Designing a minibinder against a RinA family phage regulator

The target is a RinA family phage transcriptional regulator from Eubacteriales, possibly a single domain of it: MRKESSTLQKCKRQMATLGFDSQLAYHRVKLILKIYRDVVWVLSERVEELHEYAWELGAQDADTGLIYLQSFAPDMDLQEFEERVCCVIENRMLVDVIDRALLRLKRYPDRGELYYEILTKQFIHRFNSTEKELLDELNMERSVFYDRKREAIFLLSLCLFGYAVPELQEELEMPRLYPD

The starting binder has 65 residues: MSRELIILKYLIRKAIMMRLLFRSKGSSSDEEVIERLSRILERVNSPDLTEEEARELLEEVKAIR

Co-folded model of the target and the binder:
């Protein structure tokens, strides 16, 4: 087997320090990336409908969108309304937490921007780049590309489970002070 | 693909992603729920899926959350 890079060794040690299994985290991120478009961009049909209504009325966020939905569909069953609201909120949470992790990955010294470019172009952007297109654009040999991609996924696992998810959970659990 | 089937696949994959990202506060382990959702997704991808089966699976997915 090839010797693991210094980047991978440091990343795996940090994960162990934070108390999670690096291989499990890596596997979970691979699956998240694999299904990301089918969750985020298939959903865009609903999010864009809400944004379209909100944008036409000058609204910029989910709270304002809720008010407009209730105003324009007063006959809507309360349960149906709540389901649509929860769907919008959950989509924002998914995008926010993954974007936080990706931003942290991008700022990783030396190769952070490369890691970000590989993962976003392959898995995150609405329309993916093929592997061939990425190899050509990056002027990179296939074996090097797979090494960088593996490193990127491990680092994203650390960024996501070590930082972004805990940060979001802490924000949701903080008590709200009056007059909020 | 029918719009109903697209929505069902979306709901399943979203439920999987939520469990991969966030620890459930419920009683069932996340791994068990992910496996159950993955099997439902396999059934939904079957070419022999009926509308009645799809409707039943949608309610099952909603119950899992």
């Amino acid at each position: 087997m090839r010797k693991e890079s210094s980047t991978l060794q440091k990343c795996k040690r940090q994960m162990a320090t934070l108390g999670f299994d690096s291989q499990l985290a890596y596997h979970r991120v691979k699956l998240i990336l694999k299904i990301y478009r089918d969750v985020v961009w298939v959903l865009s049909e609903r999010v864009e409908e809400l944004h379209e209504y909100a944008w036409e009325l000058g609204a910029q966020d989910a709270d304002t969108g809720l008010i407009y939905l209730q105003s324009f569909a007063p006959d809507m069953d309360l349960q149906e309304f709540e389901e649509r609201v929860c769907c919008v909120i959950e989509n924002r949470m998914l995008v926010d937490v993954i974007d936080r992790a990706l931003l942290r990955l991008k700022r990783y010294p030396d190769r952070g921007e490369l890691y970000y470019e590989i993962l976003t172009k392959q898995f995150i952007h609405r329309f993916n780049s093929t592997e061939k297109e990425l190899l050509d654009e990056l002027n990179m040999e296939r074996s090097v590309f797979y090494d960088r991609k593996r490193e990127a996924i491990f680092l994203l696992s650390l960024c996501l489970f070590g930082y972004a998810v805990p940060e979001l959970q802490e924000e949701l659990e903080m008590p709200r002070l009056y007059p909020d | 693909m029918s719009r109903e089937l697209i929505i069902l696949k979306y709901l399943i994959r979203k439920a999987i992603m939520m469990r991969l990202l966030f620890r459930s506060k419920g009683s069932s382990s996340d791994e068990e729920v992910i496996e159950r959702l993955s099997r439902i997704l396999e059934r939904v991808n079957s070419p022999d899926l009926t509308e009645e089966e799809a409707r039943e699976l949608l309610e099952e997915v909603k119950a899992i959350r």

The site is largely helical. The binder's first helix lies along a hydrophobic stretch of the target that includes I32, I35, V39 and L94, bordered by the charged target residues R28, D38 and E90. Every structure and binding outcome here is computed, and nothing has been measured. Each variant is compared with the baseline, the best design up to that point.

1. What does R13K do, given that binder R13 lies against target D38 and forms a salt bridge with it? The predicted effect is neutral, and the baseline stays. Lysine keeps the salt bridge and also touches target I35, while binder Y10 loses contact with target C87. Either positive side chain appears able to serve the aspartate.

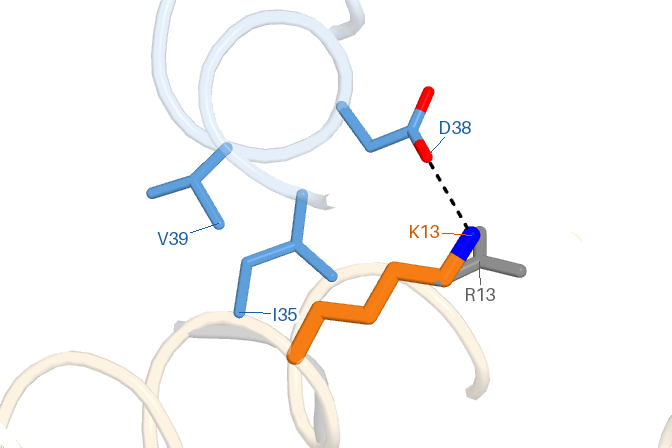
R13K is shown with target I35, D38 and V39, with the old side chain gray, the new one orange and the target's residues blue. Only one of the repeated predictions is pictured each time, with dashes for its possible hydrogen bonds; a bond that most other predictions lack is treated as absent in the text.

2. What follows from making Y10A, M17R and E31Q together? Binder Y10 rests on target V39, V42, L43 and C87 and hydrogen-bonds to N91; binder M17 nestles among target I32, I35, Y36, V39 and L94; binder E31 pairs with target R28. The variant is expected to be a much weaker binder and is dropped. It has no reliable bound structure. Putting a charge in M17's greasy pocket is a plausible cause, but the lost ring and salt bridge could also contribute.

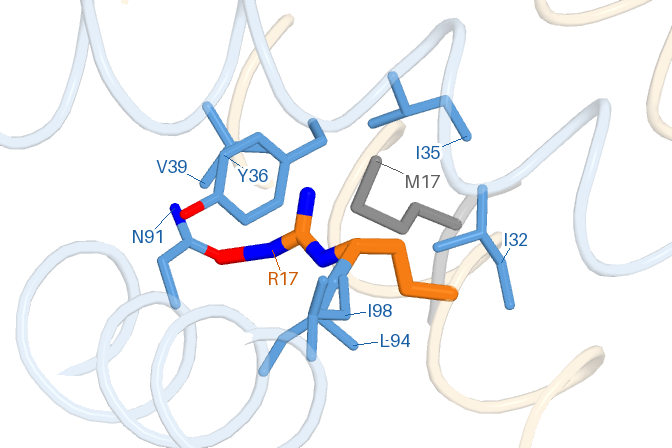
M17R is shown with target I32, I35, Y36, V39, N91, L94 and I98.

3. How does L20N fare, where the binder's leucine leans on target R28, L31 and I32? The modelled interface deteriorates sharply, and the baseline stands. The binder can no longer be placed with confidence. Asparagine is close to leucine in size, but its polar amide is probably a poor match for this nonpolar surface, and it is less inclined to form a helix.

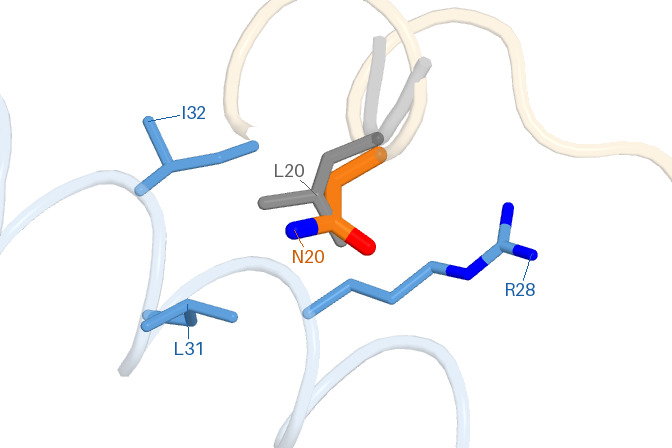
L20N is laid onto the earlier design's pose, beside target R28, L31 and I32.

4. What happens with M18P, at a first-helix residue whose partner is target L94? The substitution is computed to be strongly unfavorable and is set aside. No dependable binding arrangement emerges. Proline lacks the backbone NH that a helix needs for hydrogen bonding, so it probably distorts the helix that presents most of the interface.

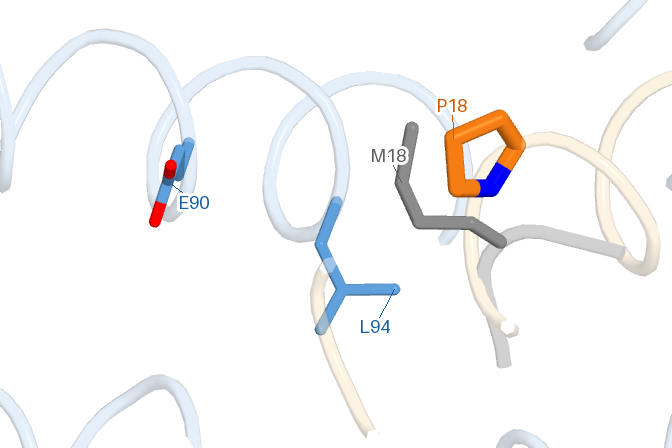
M18P is shown with target E90 and L94.

5. What about K14R? Binder K14 lies against target V39 and E90, makes a salt bridge with E90, and hydrogen-bonds to N91 and the backbone of C87. Predicted binding is about the same, so lysine stays. Arginine gives up the hydrogen bonds but keeps the salt bridge and rests on target V39 and C87, while binder R13 reaches target I35. The retained charge pair may be what matters most.

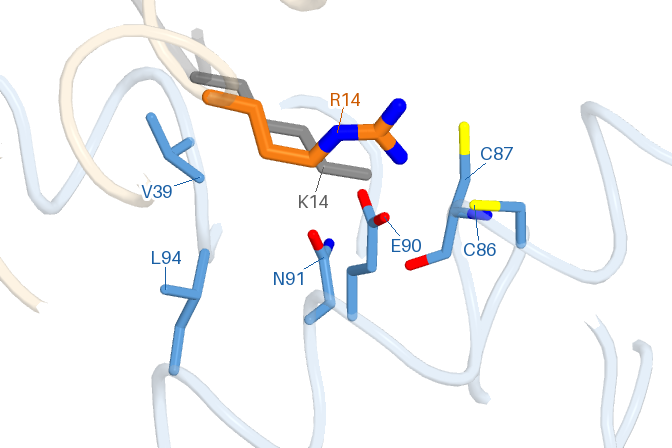
K14R is shown with target V39, C86, C87, E90, N91 and L94.

6. What does K25P do in the binder's loop, where the lysine has no lasting contact with the target? The modelled interface improves greatly, and this variant becomes the baseline. P25 settles against target F20 and F161. Binder L21 now reaches target I98, and target R28 gains a hydrogen bond from the backbone of binder R23 and a salt bridge with binder D30, although binder Y10 loses target C87. Proline probably offers the aromatic rings a nonpolar face while fixing the loop in a useful shape. Its rigidity can suit a loop even though it strains the middle of a helix.

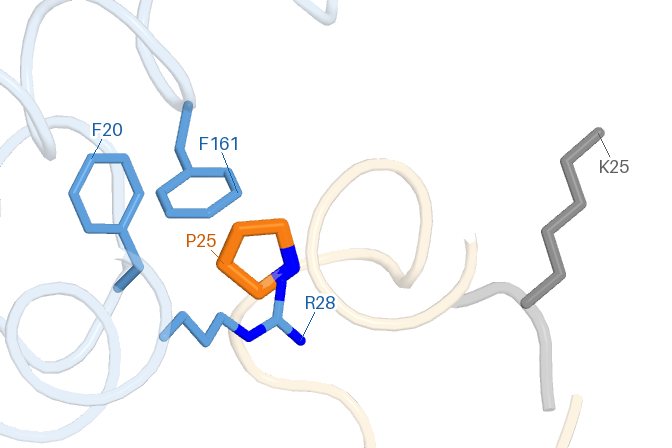
K25P is shown with target F20, R28 and F161, with the old binder laid onto the new pose.

7. What is the effect of Y10F, which removes the hydroxyl from a binder ring lying on target V39, V42 and L43? The computed outcome is essentially unchanged, and tyrosine remains. F10 touches target V39, L43 and C87. Binder K14 gains contact with target C87 but loses its hydrogen bond to N91, and binder D30 loses its salt bridge to target R28. The ring seems to do most of the work at position 10.

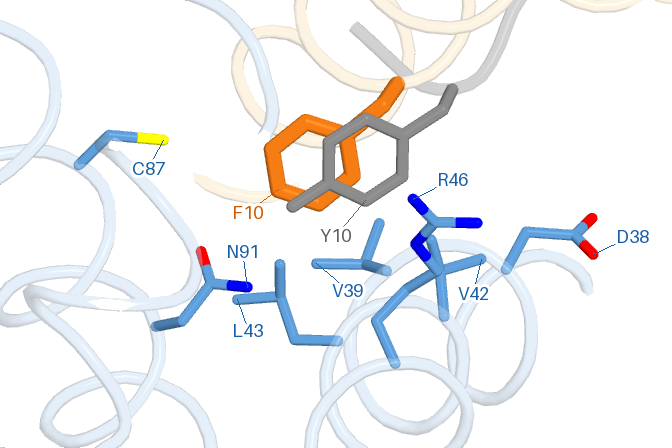
Y10F is shown with target D38, V39, V42, L43, R46, C87 and N91.

8. How do R23I, D30E and S38D act together? Binder R23 hydrogen-bonds through its backbone to target R28, with their positive charges close together. In the second helix, binder D30 pairs with that same arginine, and binder S38 touches target L31. The variant is expected to be a stronger binder, and all three substitutions enter the baseline. I23 keeps the backbone bond without the like charge, E30 keeps the salt bridge and reaches target L24, and binder D38 adds packing and a hydrogen bond with target H27. Binder L21 trades its contact with target I98 for a backbone bond to R28, and binder F22 reaches target Q169. Reduced repulsion and added contacts could both help, but the credit cannot be divided.

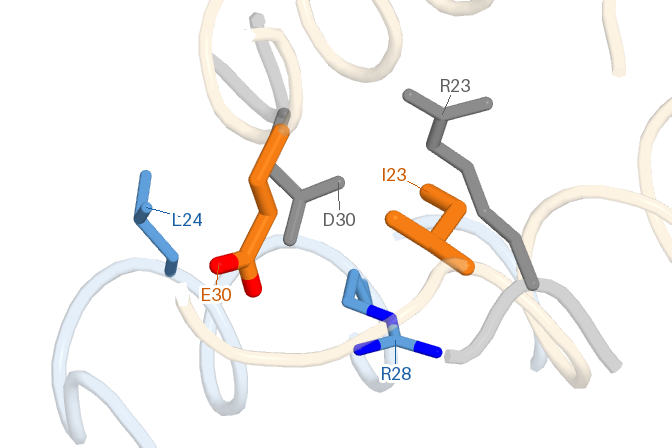
D30E and R23I are shown with target L24 and R28.

9. What comes of Y10F, M17A and D38P? In this baseline, binder Y10 lies on target V39, V42 and L43 and bonds to N91, binder M17 fills its hydrophobic pocket, and binder D38 contacts target H27 and L31. The predicted effect is negative, so the baseline holds. F10 still packs but cannot make the hydrogen bond, A17 only grazes target I35, V39 and L94, and P38 keeps only target L31. Binder M18 shifts from target L94 to E90, and binder L21 picks up L94. Since Y10F alone made little difference earlier, the emptied pocket and the proline in the second helix are the likelier causes.

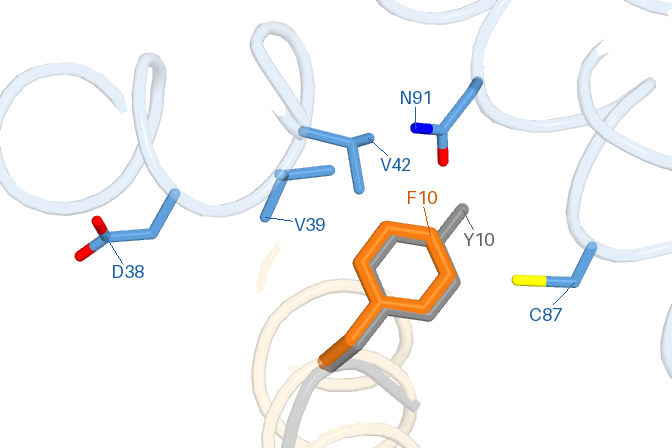
Y10F is shown with target D38, V39, V42, C87 and N91, with the old binder laid onto the new pose.

10. Where do L11I, L20Q and I34L lead? Binder L11 has no regular partner, binder L20 lies on target R28, L31 and I32, and binder I34 rests on target L24, H27 and R28. The combination is computed to be highly unfavorable and is not kept. Its position on the target is uncertain. A polar amide at position 20 recalls L20N and makes L20Q the chief suspect, though the other substitutions are not tested separately.

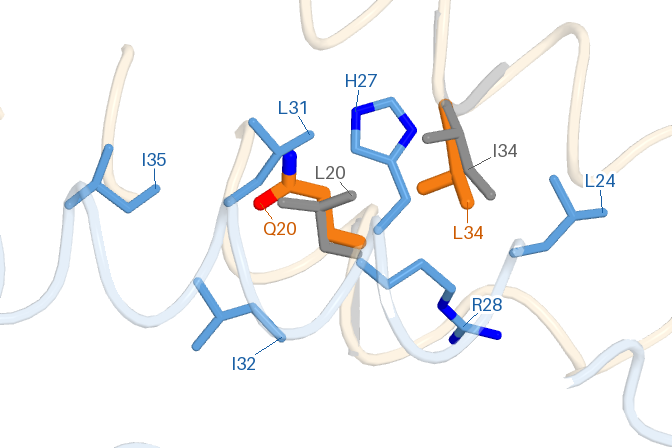
L20Q and I34L are laid onto the earlier design's pose, beside target L24, H27, R28, L31, I32 and I35.

11. What does the charge reversal E31R do, now that binder E31 touches only target L24? The modelled interface is about as good as before, and glutamate stays. R31 keeps that contact and forms a salt bridge with target D21. The new pair brings no evident gain, perhaps because water competes well for charges at the rim of an interface.

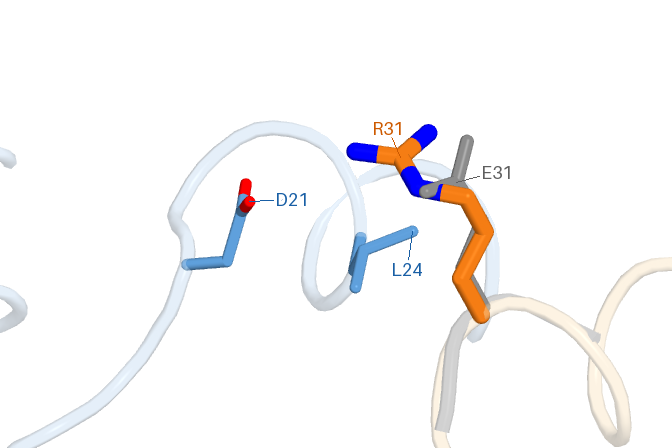
E31R is shown with target D21 and L24.

12. How does the binder respond to Y10W, L20V and F22Y? Its Y10 lies on the target's V39 patch and bonds to N91, its L20 covers target R28, L31 and I32, and its F22 meets target V165, L168 and Q169. This variant is expected to be a weaker binder and goes no further. W10 packs broadly and bonds to the backbone of target V39 instead of N91, and binder K14 now leans on N91. However, V20 loses target L31, Y22 loses target L168, and binder D38 loses its bond to target H27. Thinner hydrophobic packing may explain the decline, but no substitution is isolated.

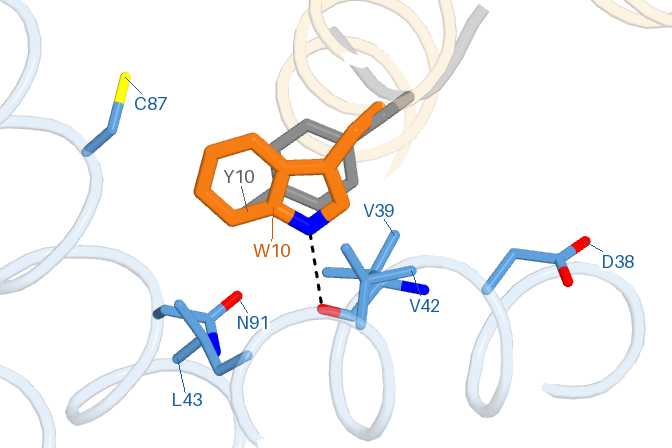
Y10W is shown with target D38, V39, V42, L43, C87 and N91.

13. What does L11Q change, at a binder position with no persistent target contact? The predicted effect is negligible, and leucine is retained. Glutamine finds no steady partner either, which suggests that the target is largely indifferent to polarity here.

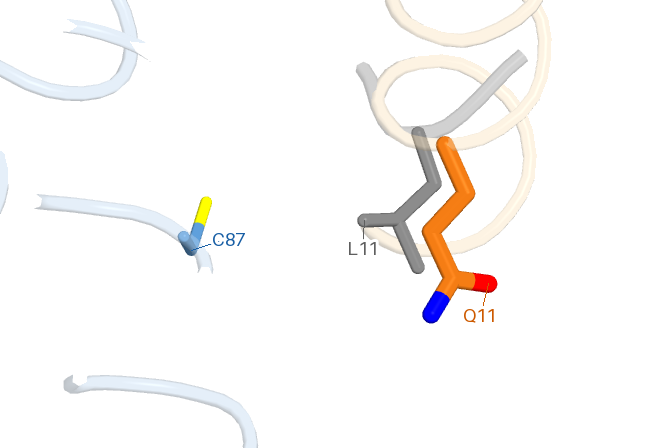
L11Q is shown with target C87.

14. How does K14R behave in the present baseline, where binder K14 has its earlier contacts and also touches target L94? It is computed to be neutral again and is not adopted. Arginine keeps the salt bridge to target E90 and the backbone bond to C87, adds packing on C87, and loses the bond to N91. Both tests suggest that a long, positive side chain is sufficient.

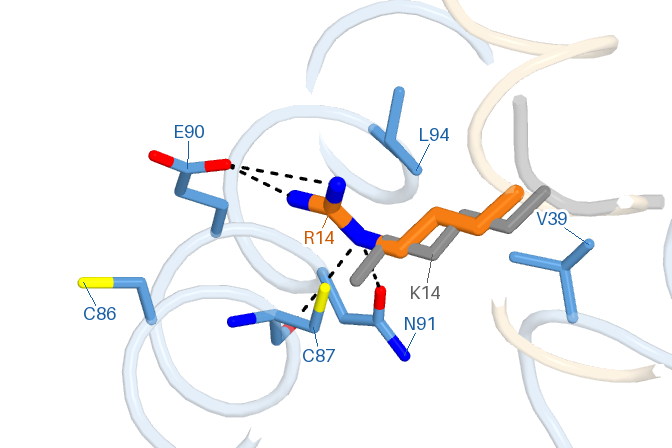
K14R is shown in this baseline with target V39, C86, C87, E90, N91 and L94.

15. What results from F22Y, I23Y and D38Q? Binder F22 sits on target V165, L168 and Q169, binder I23 bonds through its backbone to target R28, and binder D38 engages target H27 and L31. Predicted binding holds roughly level, and the baseline is unchanged. Y22 exchanges target L168 for packing and a backbone hydrogen bond with M93. Y23 keeps the bond to target R28, and Q38 still bonds to target H27. Binder Y10 and L21 lose their hydrogen bonds to target N91 and R28, respectively. Gains and losses may offset each other.

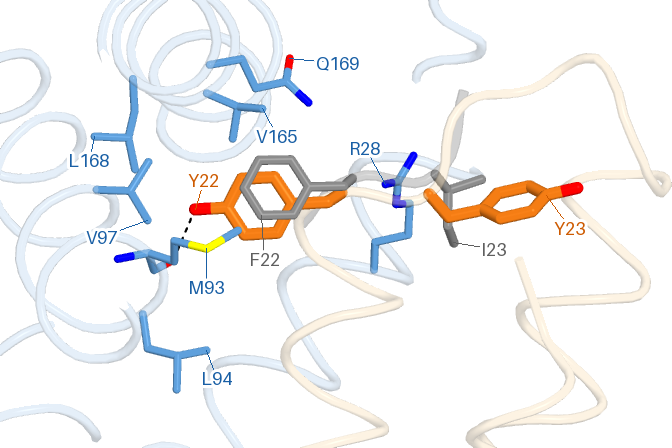
F22Y and I23Y are shown with target R28, M93, L94, V97, V165, L168 and Q169.

The best design is variant 8, which carries R23I, K25P, D30E and S38D. Its interface is modelled with confidence, and it is predicted to bind far better than the starting design: MSRELIILKYLIRKAIMMRLLFISPGSSSEEEVIERLDRILERVNSPDLTEEEARELLEEVKAIR

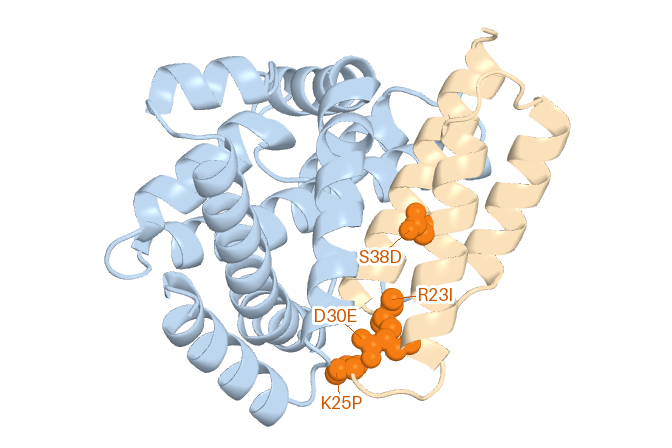
The whole final complex is shown with the target pale blue, the binder pale orange and the side chains that differ from the start as orange spheres.

What does this target want from a binder? The predictions favor an unbroken first helix with a hydrophobic face: an aromatic ring at binder position 10, methionine at 17 in the pocket around target I35 and L94, leucines at 20 and 21 over target I32, and a ring at 22 near target V165. Beside that face, they favor lysine or arginine at binder positions 13 and 14, opposite target D38 and E90.

The clearest modelled gain comes from proline at binder position 25, against target F20. The predictions also favor, as a group, an uncharged residue at binder position 23, glutamate at 30 to pair with target R28, and a side chain at 38 that can hydrogen-bond to target H27. Binder I34 packs nearby, while positions 11 and 31 appear tolerant. They argue against proline within the first helix and a polar amide at position 20 and, less directly, against a charged or very small residue at 17.